Reading nanobody edits against Transmembrane protein 214-like

The target is Transmembrane protein 214-like from Euteleostomi, possibly a single domain of it: MVTVKELTRNAFLSLSAGEPLHGYRVCIQAILQDKPRMATQNLPEYLELLRSVQNRPVKCLTIMWALGQAGYYDLSQGLRVWLGIMLPVLGVKSLSSYAIAYLERLLLLHANLTKGFGIMGPKEFFPLLDFAFMPKNALSSGLQDQLRRLYPRLKALAFGAKPESTLHTYLPSFLSRATPHCPDDMKRE

The starting nanobody, numbered sequentially like the target: QVQLQESGGGLVQAGGSLRLSCAVSGSISKIILTGWYRQAPGKQREFVASITDEGDTEYRDSVKGRFTISRDNAKNTVYLQMNSLKPEDTAVYYCNALIIIDDLPGSDEFYWGQGTQVTVSS

Backbone model:
Amino acid sequence: MVTVKELTRNAFLSLSAGEPLHGYRVCIQAILQDKPRMATQNLPEYLELLRSVQNRPVKCLTIMWALGQAGYYDLSQGLRVWLGIMLPVLGVKSLSSYAIAYLERLLLLHANLTKGFGIMGPKEFFPLLDFAFMPKNALSSGLQDQLRRLYPRLKALAFGAKPESTLHTYLPSFLSRATPHCPDDMKRE
Amino acid sequence: QVQLQESGGGLVQAGGSLRLSCAVSGSISKIILTGWYRQAPGKQREFVASITDEGDTEYRDSVKGRFTISRDNAKNTVYLQMNSLKPEDTAVYYCNALIIIDDLPGSDEFYWGQGTQVTVSS
Repeated sequence: MVTVKELTRNAFLSLSAGEPLHGYRVCIQAILQDKPRMATQNLPEYLELLRSVQNRPVKCLTIMWALGQAGYYDLSQGLRVWLGIMLPVLGVKSLSSYAIAYLERLLLLHANLTKGFGIMGPKEFFPLLDFAFMPKNALSSGLQDQLRRLYPRLKALAFGAKPESTLHTYLPSFLSRATPHCPDDMKRE
Repeated sequence: QVQLQESGGGLVQAGGSLRLSCAVSGSISKIILTGWYRQAPGKQREFVASITDEGDTEYRDSVKGRFTISRDNAKNTVYLQMNSLKPEDTAVYYCNALIIIDDLPGSDEFYWGQGTQVTVSS
């Protein structure tokens, strides 16, 4: 069975060998047009791969690019990719520009955000707040400004159309004094 | 549409220096990653160096300390400064870039230049 994981590895191998990626892009897009959930089947495994090669921006960006193709056709799958892959590495300087550019474009493509409701919970929302608003973080001021401009849409995704009932779900995390959920286990070499 | 144009190649003596340039033109929103690859006759294309739009770099081990990649965002141009050149650095050098084009999220593409010859003589 050919999977998005196998296509992602083949896309990386093609780029590392200096071959054009056009054929792999078309294949990934064709698969995800038919079965967009294939991009999200193994996200924890892809995150482990990213962390193992975080000093290699070309490899990391190839993985993010390939999985990100799911957001072309499906807001919910694009959000799952972003939250499961790109948010955990948002503090990695070599990757943050692409991760934020992807989020901005995902949210612009899908003007109706209701298909993304119910995906982002407190564990994802509060690290995003830290990146957007804390004065000391890994993002450049320009990238922070971009993320802050997306805040109204991120708030809508986190709280949906009914903020009061969603607030009950979030209250324990609002009252928490725990350290923000940044990707603390991103390795440095 | 989008085009990558390399320049700066040529013939140089061992121990010499060259500076390659890669200019990106066309309708683009953002260049995320630019890199250099090389291919010697009869060999496969291999990674040389890359730089992100935030300035983070990666190098092939055999060129670390001799080659430096840099960028000029105002000119959409990336440079490869090659010092202490050796005959084994002889190859066609290709520029590659990951580029975002505004109107279609997920339309990100990797683009290649046509290559510039670098020849290092003994």

Every structure and binding outcome here is computed rather than measured.

Do I32L and L104Q raise, lower or preserve predicted binding? They lower it. In CDR1, I32 packs against the target's L61 and Y98, whereas leucine keeps only Y98. In CDR3, Q104 gains a backbone hydrogen bond to target R105 and packing on target L109. A poorer fit at 32 may outweigh those gains.

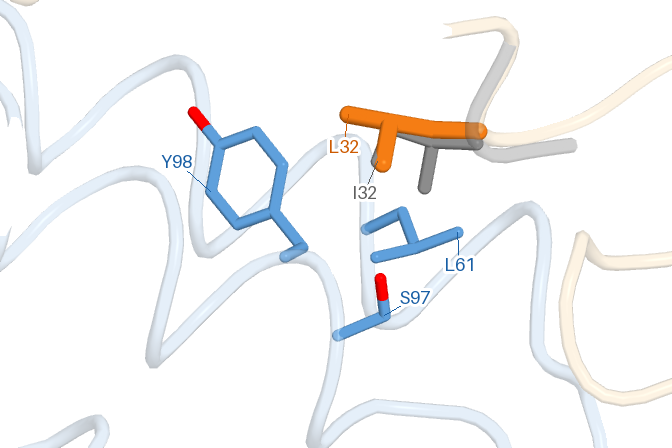
I32L beside target L61, S97 and Y98, with the old side chain gray, the new one orange and the target blue. Throughout, dashed lines are the polar contacts of just the one model drawn; some don't hold up in repeat predictions, and the text doesn't count them.

Is the variant with G106L and E109Y predicted to be better, worse or tied? Tied. Leucine, replacing a glycine that hardly made contact, settles against the target's G71, Y72, Y102, L106 and L109. Tyrosine trades a salt bridge with target R25 for packing and hydrogen bonds to H22. More contacts need not mean a better design, and the start remains the running best.

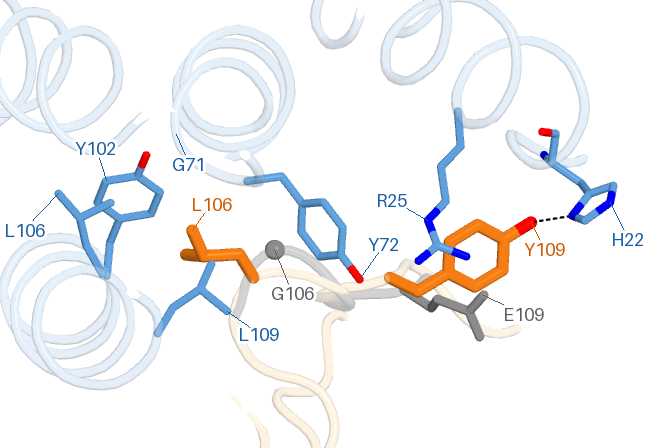
G106L and E109Y among target H22, R25, Y72, Y102 and their neighbours.

If I introduce S50D and D108E, does predicted binding go down? Yes, it drops. The longer E108 reaches the target's W65, Q69 and Y72 but loses the salt bridge with R105. D50 places a charge near the target's nonpolar P57 and V58. Either could be costly.

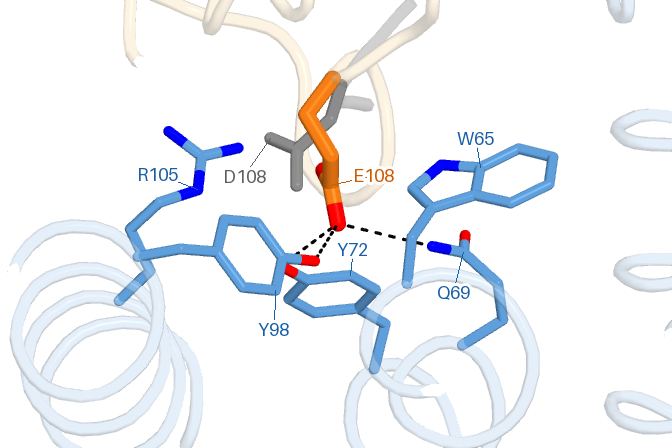
D108E with target W65, Q69, Y72, Y98 and R105.

What do T52R and F110L do to predicted binding? They lower it sharply, leaving no reliable pose. Previously, T52 in CDR2 rested on the target's P57 and S94, and F110 in CDR3 on L15, L21 and W65. Arginine may be too bulky, or leucine a poor substitute for the ring.

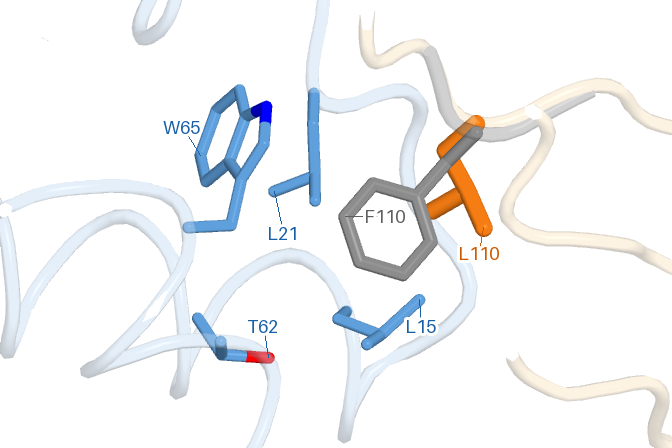
F110L, laid onto the earlier pose, near target L15, L21, T62 and W65.

Better, worse or a tie: where does the prediction put G106R with S107G? Far better, and this becomes the running best. Both positions only graze target R105, before and after, so their own contacts do not explain it. Elsewhere, binder Y37 gains packing on target G18, and D108 on target Y72. Moving the glycine may let CDR3 settle differently.

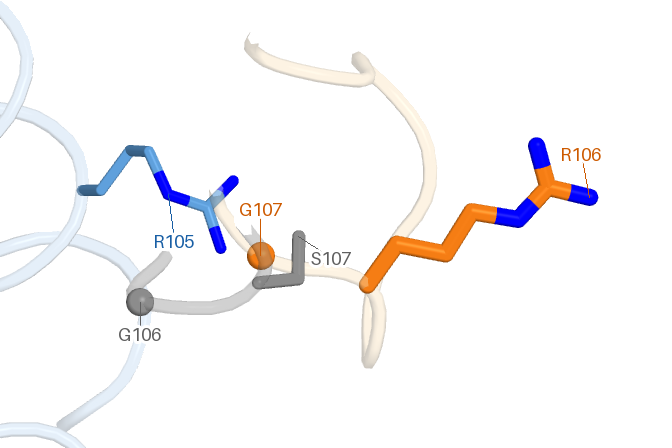
G106R and S107G near target R105, with the old binder laid onto the new pose.

Does modelled binding fall if I add N96Y, L104N and F110R? Yes, steeply. Arginine hydrogen-bonds to the target's L61 and T62 but abandons the phenylalanine's packing on L15, L21 and W65, a greasy patch that probably suits a charge poorly. Y96 makes only glancing contact, and N104 adds a backbone hydrogen bond to target R105.

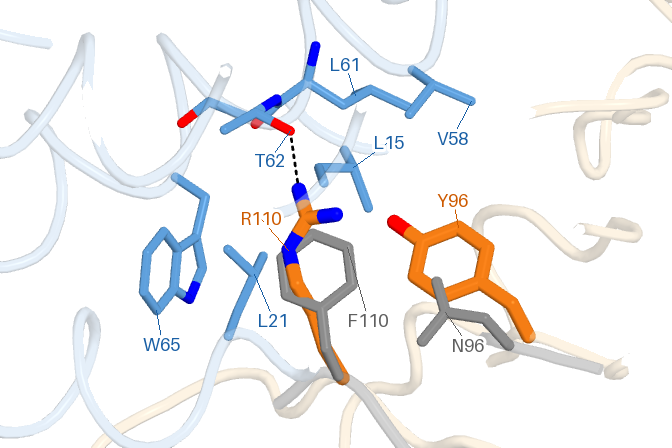
F110R and N96Y near target L15, L21, L61, T62 and W65.

Will D56V and E109G raise, lower or preserve computed binding? They raise it, and both carry forward. Valine keeps the packing on target K93 and S94 without aspartate's hydrogen bond, while glycine gives up the R25 salt bridge. Meanwhile, binder E54 gains a hydrogen bond to target S140, and D108 bonds to target R25 and Q69. The benefit may come from how neighbouring residues settle.

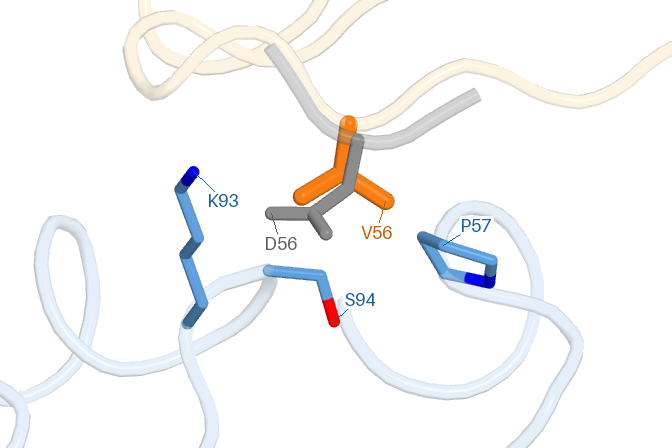
D56V beside target P57, K93 and S94.

How does the variant with D103L and F110N rank in prediction? Far worse. F110 lay against the target's L21, T62 and W65, and the small, polar asparagine retains only L21. Since position 103 has little contact either way, losing the ring is the likelier cause.

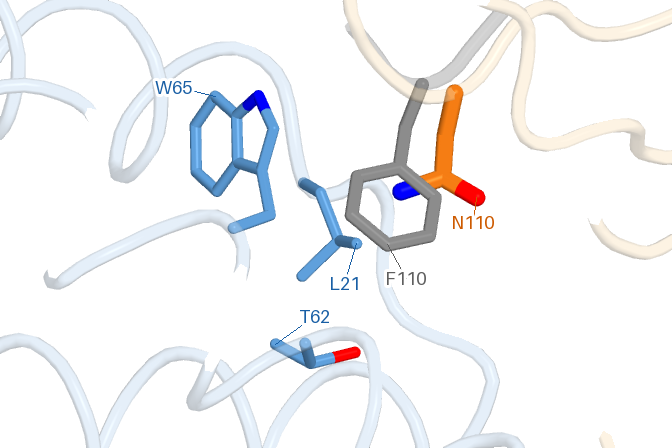
F110N with target L21, T62 and W65.

Suppose I introduce L33W, L104P and R106Q: does predicted binding drop? No, it goes up, and all three join the running best. W33 offers a broader hydrophobic face to the same target residues, V58 and L61. Q106 packs on target Y72 and Y73 and makes a backbone hydrogen bond with Q29, where arginine only brushed the surface. P104 has no lasting contact but may stiffen the loop, and binder D108 regains its salt bridge with target R105. No edit can take sole credit.

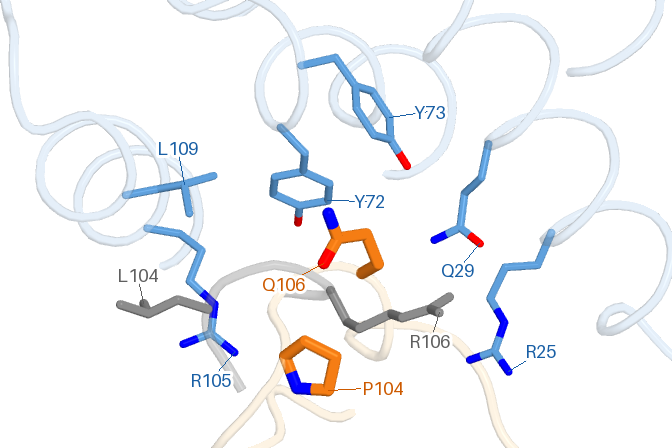
R106Q and L104P near target Q29, Y72, Y73 and R105.

Is predicted binding raised, lowered or preserved by V56N and G109N? Lowered, by a wide margin. N56 largely loses valine's packing on target K93 and S94. N109 now meets target R25, but binder I100 loses target A101 and P105 loses target Y72, suggesting that replacing the glycine shifts CDR3.

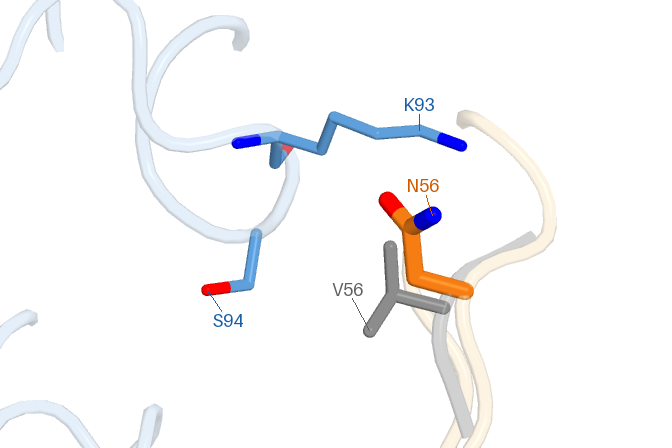
V56N next to target K93 and S94.

Would you expect T52S, N96R and Y111Q to come out better, worse or tied? The prediction is far worse, with no dependable pose. T52 packed on target S94, while N96 and Y111 only skimmed target L15 and R25. Losing threonine's methyl or putting a charge beside a leucine could hurt, but there are no new contacts to judge by.

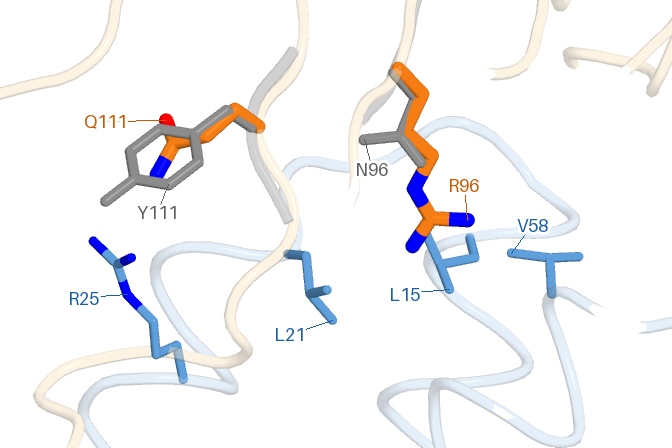
N96R and Y111Q, laid onto the earlier pose, near target L15, L21, R25 and V58.

If I make E54D and G109L, does computed binding go down? Yes, a long way. E54 packed on the target's K93 and L143 and hydrogen-bonded to S140. Aspartate keeps the charge but, one carbon shorter, reaches only K93. The new leucine meets target R25, and CDR3 contacts shift again.

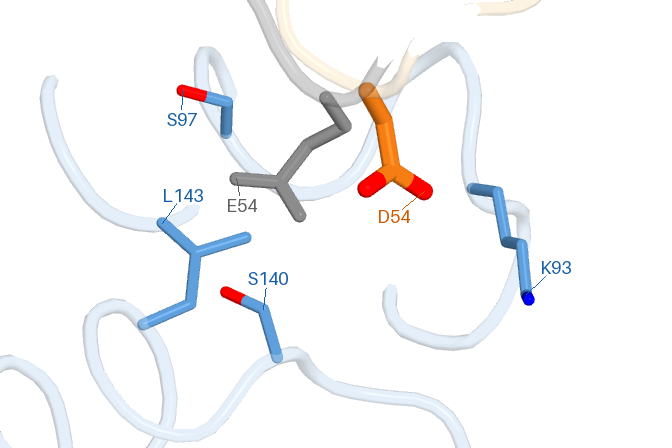
E54D with target K93, S97, S140 and L143.

Do F110Y and Y111K raise, lower or preserve modelled binding? They lower it. Tyrosine keeps the target's L21 and W65, adds L15 and hydrogen-bonds to T62, but loses V58 and L61. K111 brings a positive charge close to target R25. Both the displaced ring and the repulsion are plausible costs.

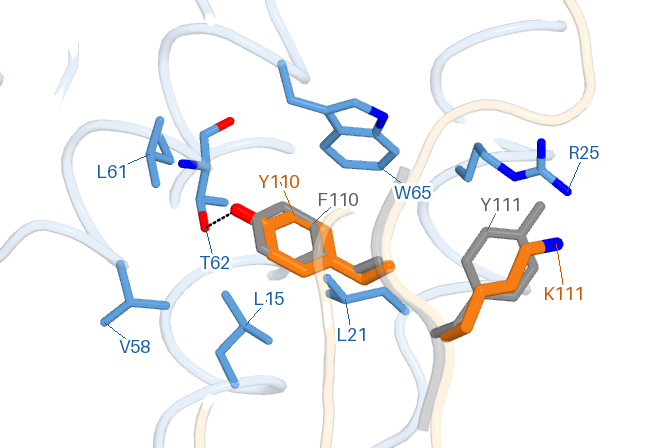
F110Y and Y111K near target L21, R25, V58, L61, T62 and W65.

Are D108K and G109R predicted to be better, worse or a tie? Far worse, and the binder can no longer be placed with confidence. D108 had a salt bridge with target R105 and a backbone hydrogen bond with W65, which G109 just brushed. Two positive side chains are probably unwelcome near the target's R25 and R105.

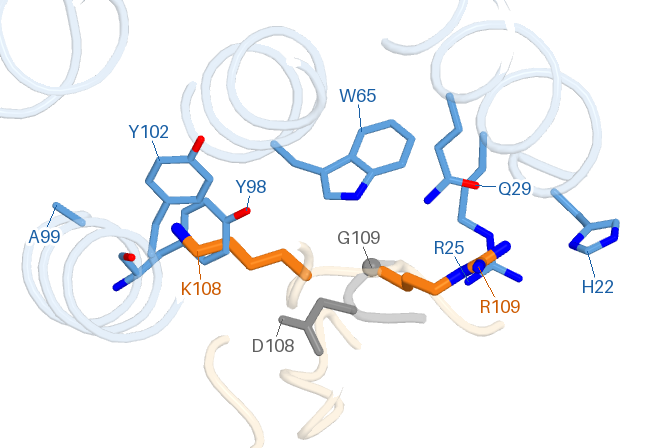
D108K and G109R, laid onto the earlier pose, near target R25, Q29, W65 and Y98.

With V56W, N96I and P105Y, does predicted binding fall? Yes, heavily. Tryptophan exchanges valine's contact with target K93 for P57, and binder E54 loses K93 too. Proline touched the target's Y72, R105 and L109, whereas tyrosine keeps only L109. I96 gains packing on target L15, but the larger rings appear to fit their sites poorly.

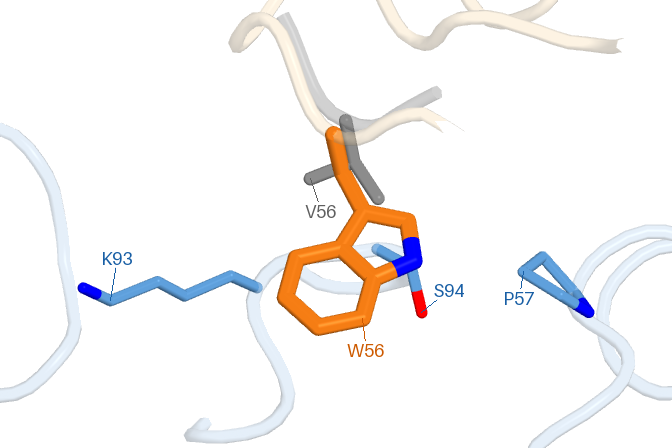
V56W beside target P57, K93 and S94.

Do I101L and D102E move predicted binding up, down or neither? Neither, so the running best stands. Position 101 hydrogen-bonds to target R105 through its backbone, which leucine supplies equally well. Either acid at 102 makes only faint contact with that arginine.

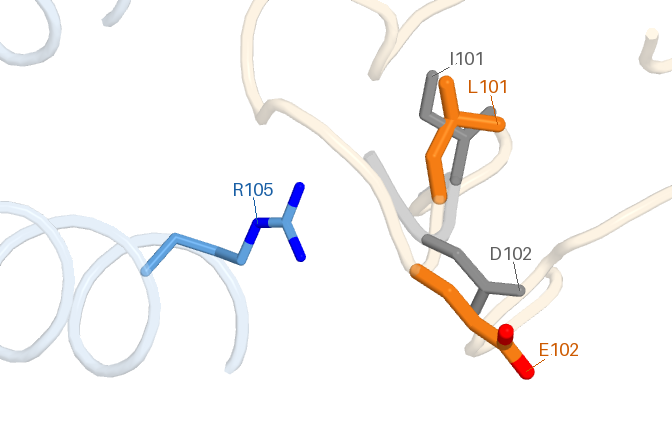
I101L and D102E near target R105.

Where does the prediction put N96L, F110M and Y111G: better, worse or tied? Far worse. Of the target's L21, V58, L61, T62 and W65, all covered by F110, methionine packs only on L21. L96 gains target L15, and G111 has no consistent contact. A flexible chain seems unable to replace the flat ring.

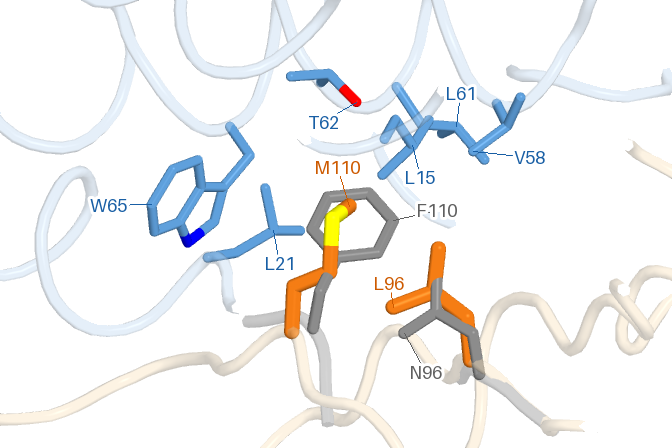
F110M and N96L near target L15, L21, V58, L61, T62 and W65.

The best design overall carries L33W, D56V, L104P, R106Q, S107G and E109G. It is predicted to bind far better than the start, with a confidently modelled interface: QVQLQESGGGLVQAGGSLRLSCAVSGSISKIIWTGWYRQAPGKQREFVASITDEGVTEYRDSVKGRFTISRDNAKNTVYLQMNSLKPEDTAVYYCNALIIIDDPPQGDGFYWGQGTQVTVSS

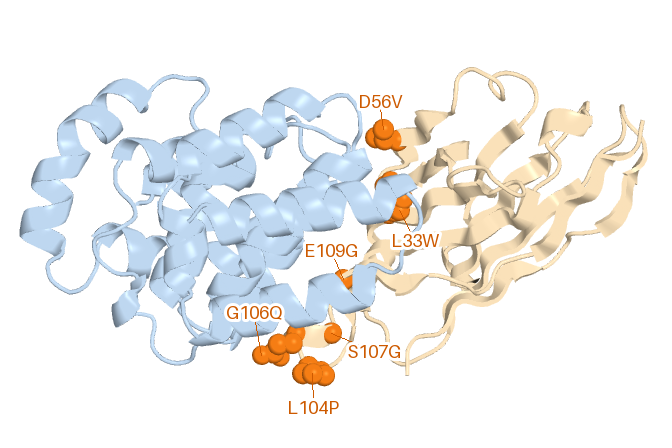
The final complex, with the target pale blue, the binder pale orange and the changed side chains as orange spheres.

What does this target want from a binder? The predictions favor hydrophobic cover for its helical face: F110 on target L21, V58, L61, T62 and W65, W33 on V58 and L61, and I32, L98 and I100 around target Y98. Every variant replacing F110 fared worse, though each also carried other edits.

Around that core, they favor well-placed acids: binder D108 at target R105, E58 at target R56, D53 at target S97, and an E54 long enough to reach target S140. Compact T52 and V56 suit the target's loop at K93 and S94. In CDR3, P105 and Q106 lie against target Y72, with proline at 104 and glycines at 107 and 109 probably shaping the loop.

The predictions argue against positive charges at binder positions 108 to 111, bulk at 52 or 56, and replacing G109 or N96 in this final loop. Above all, they discourage gaining a contact at the expense of those already in place.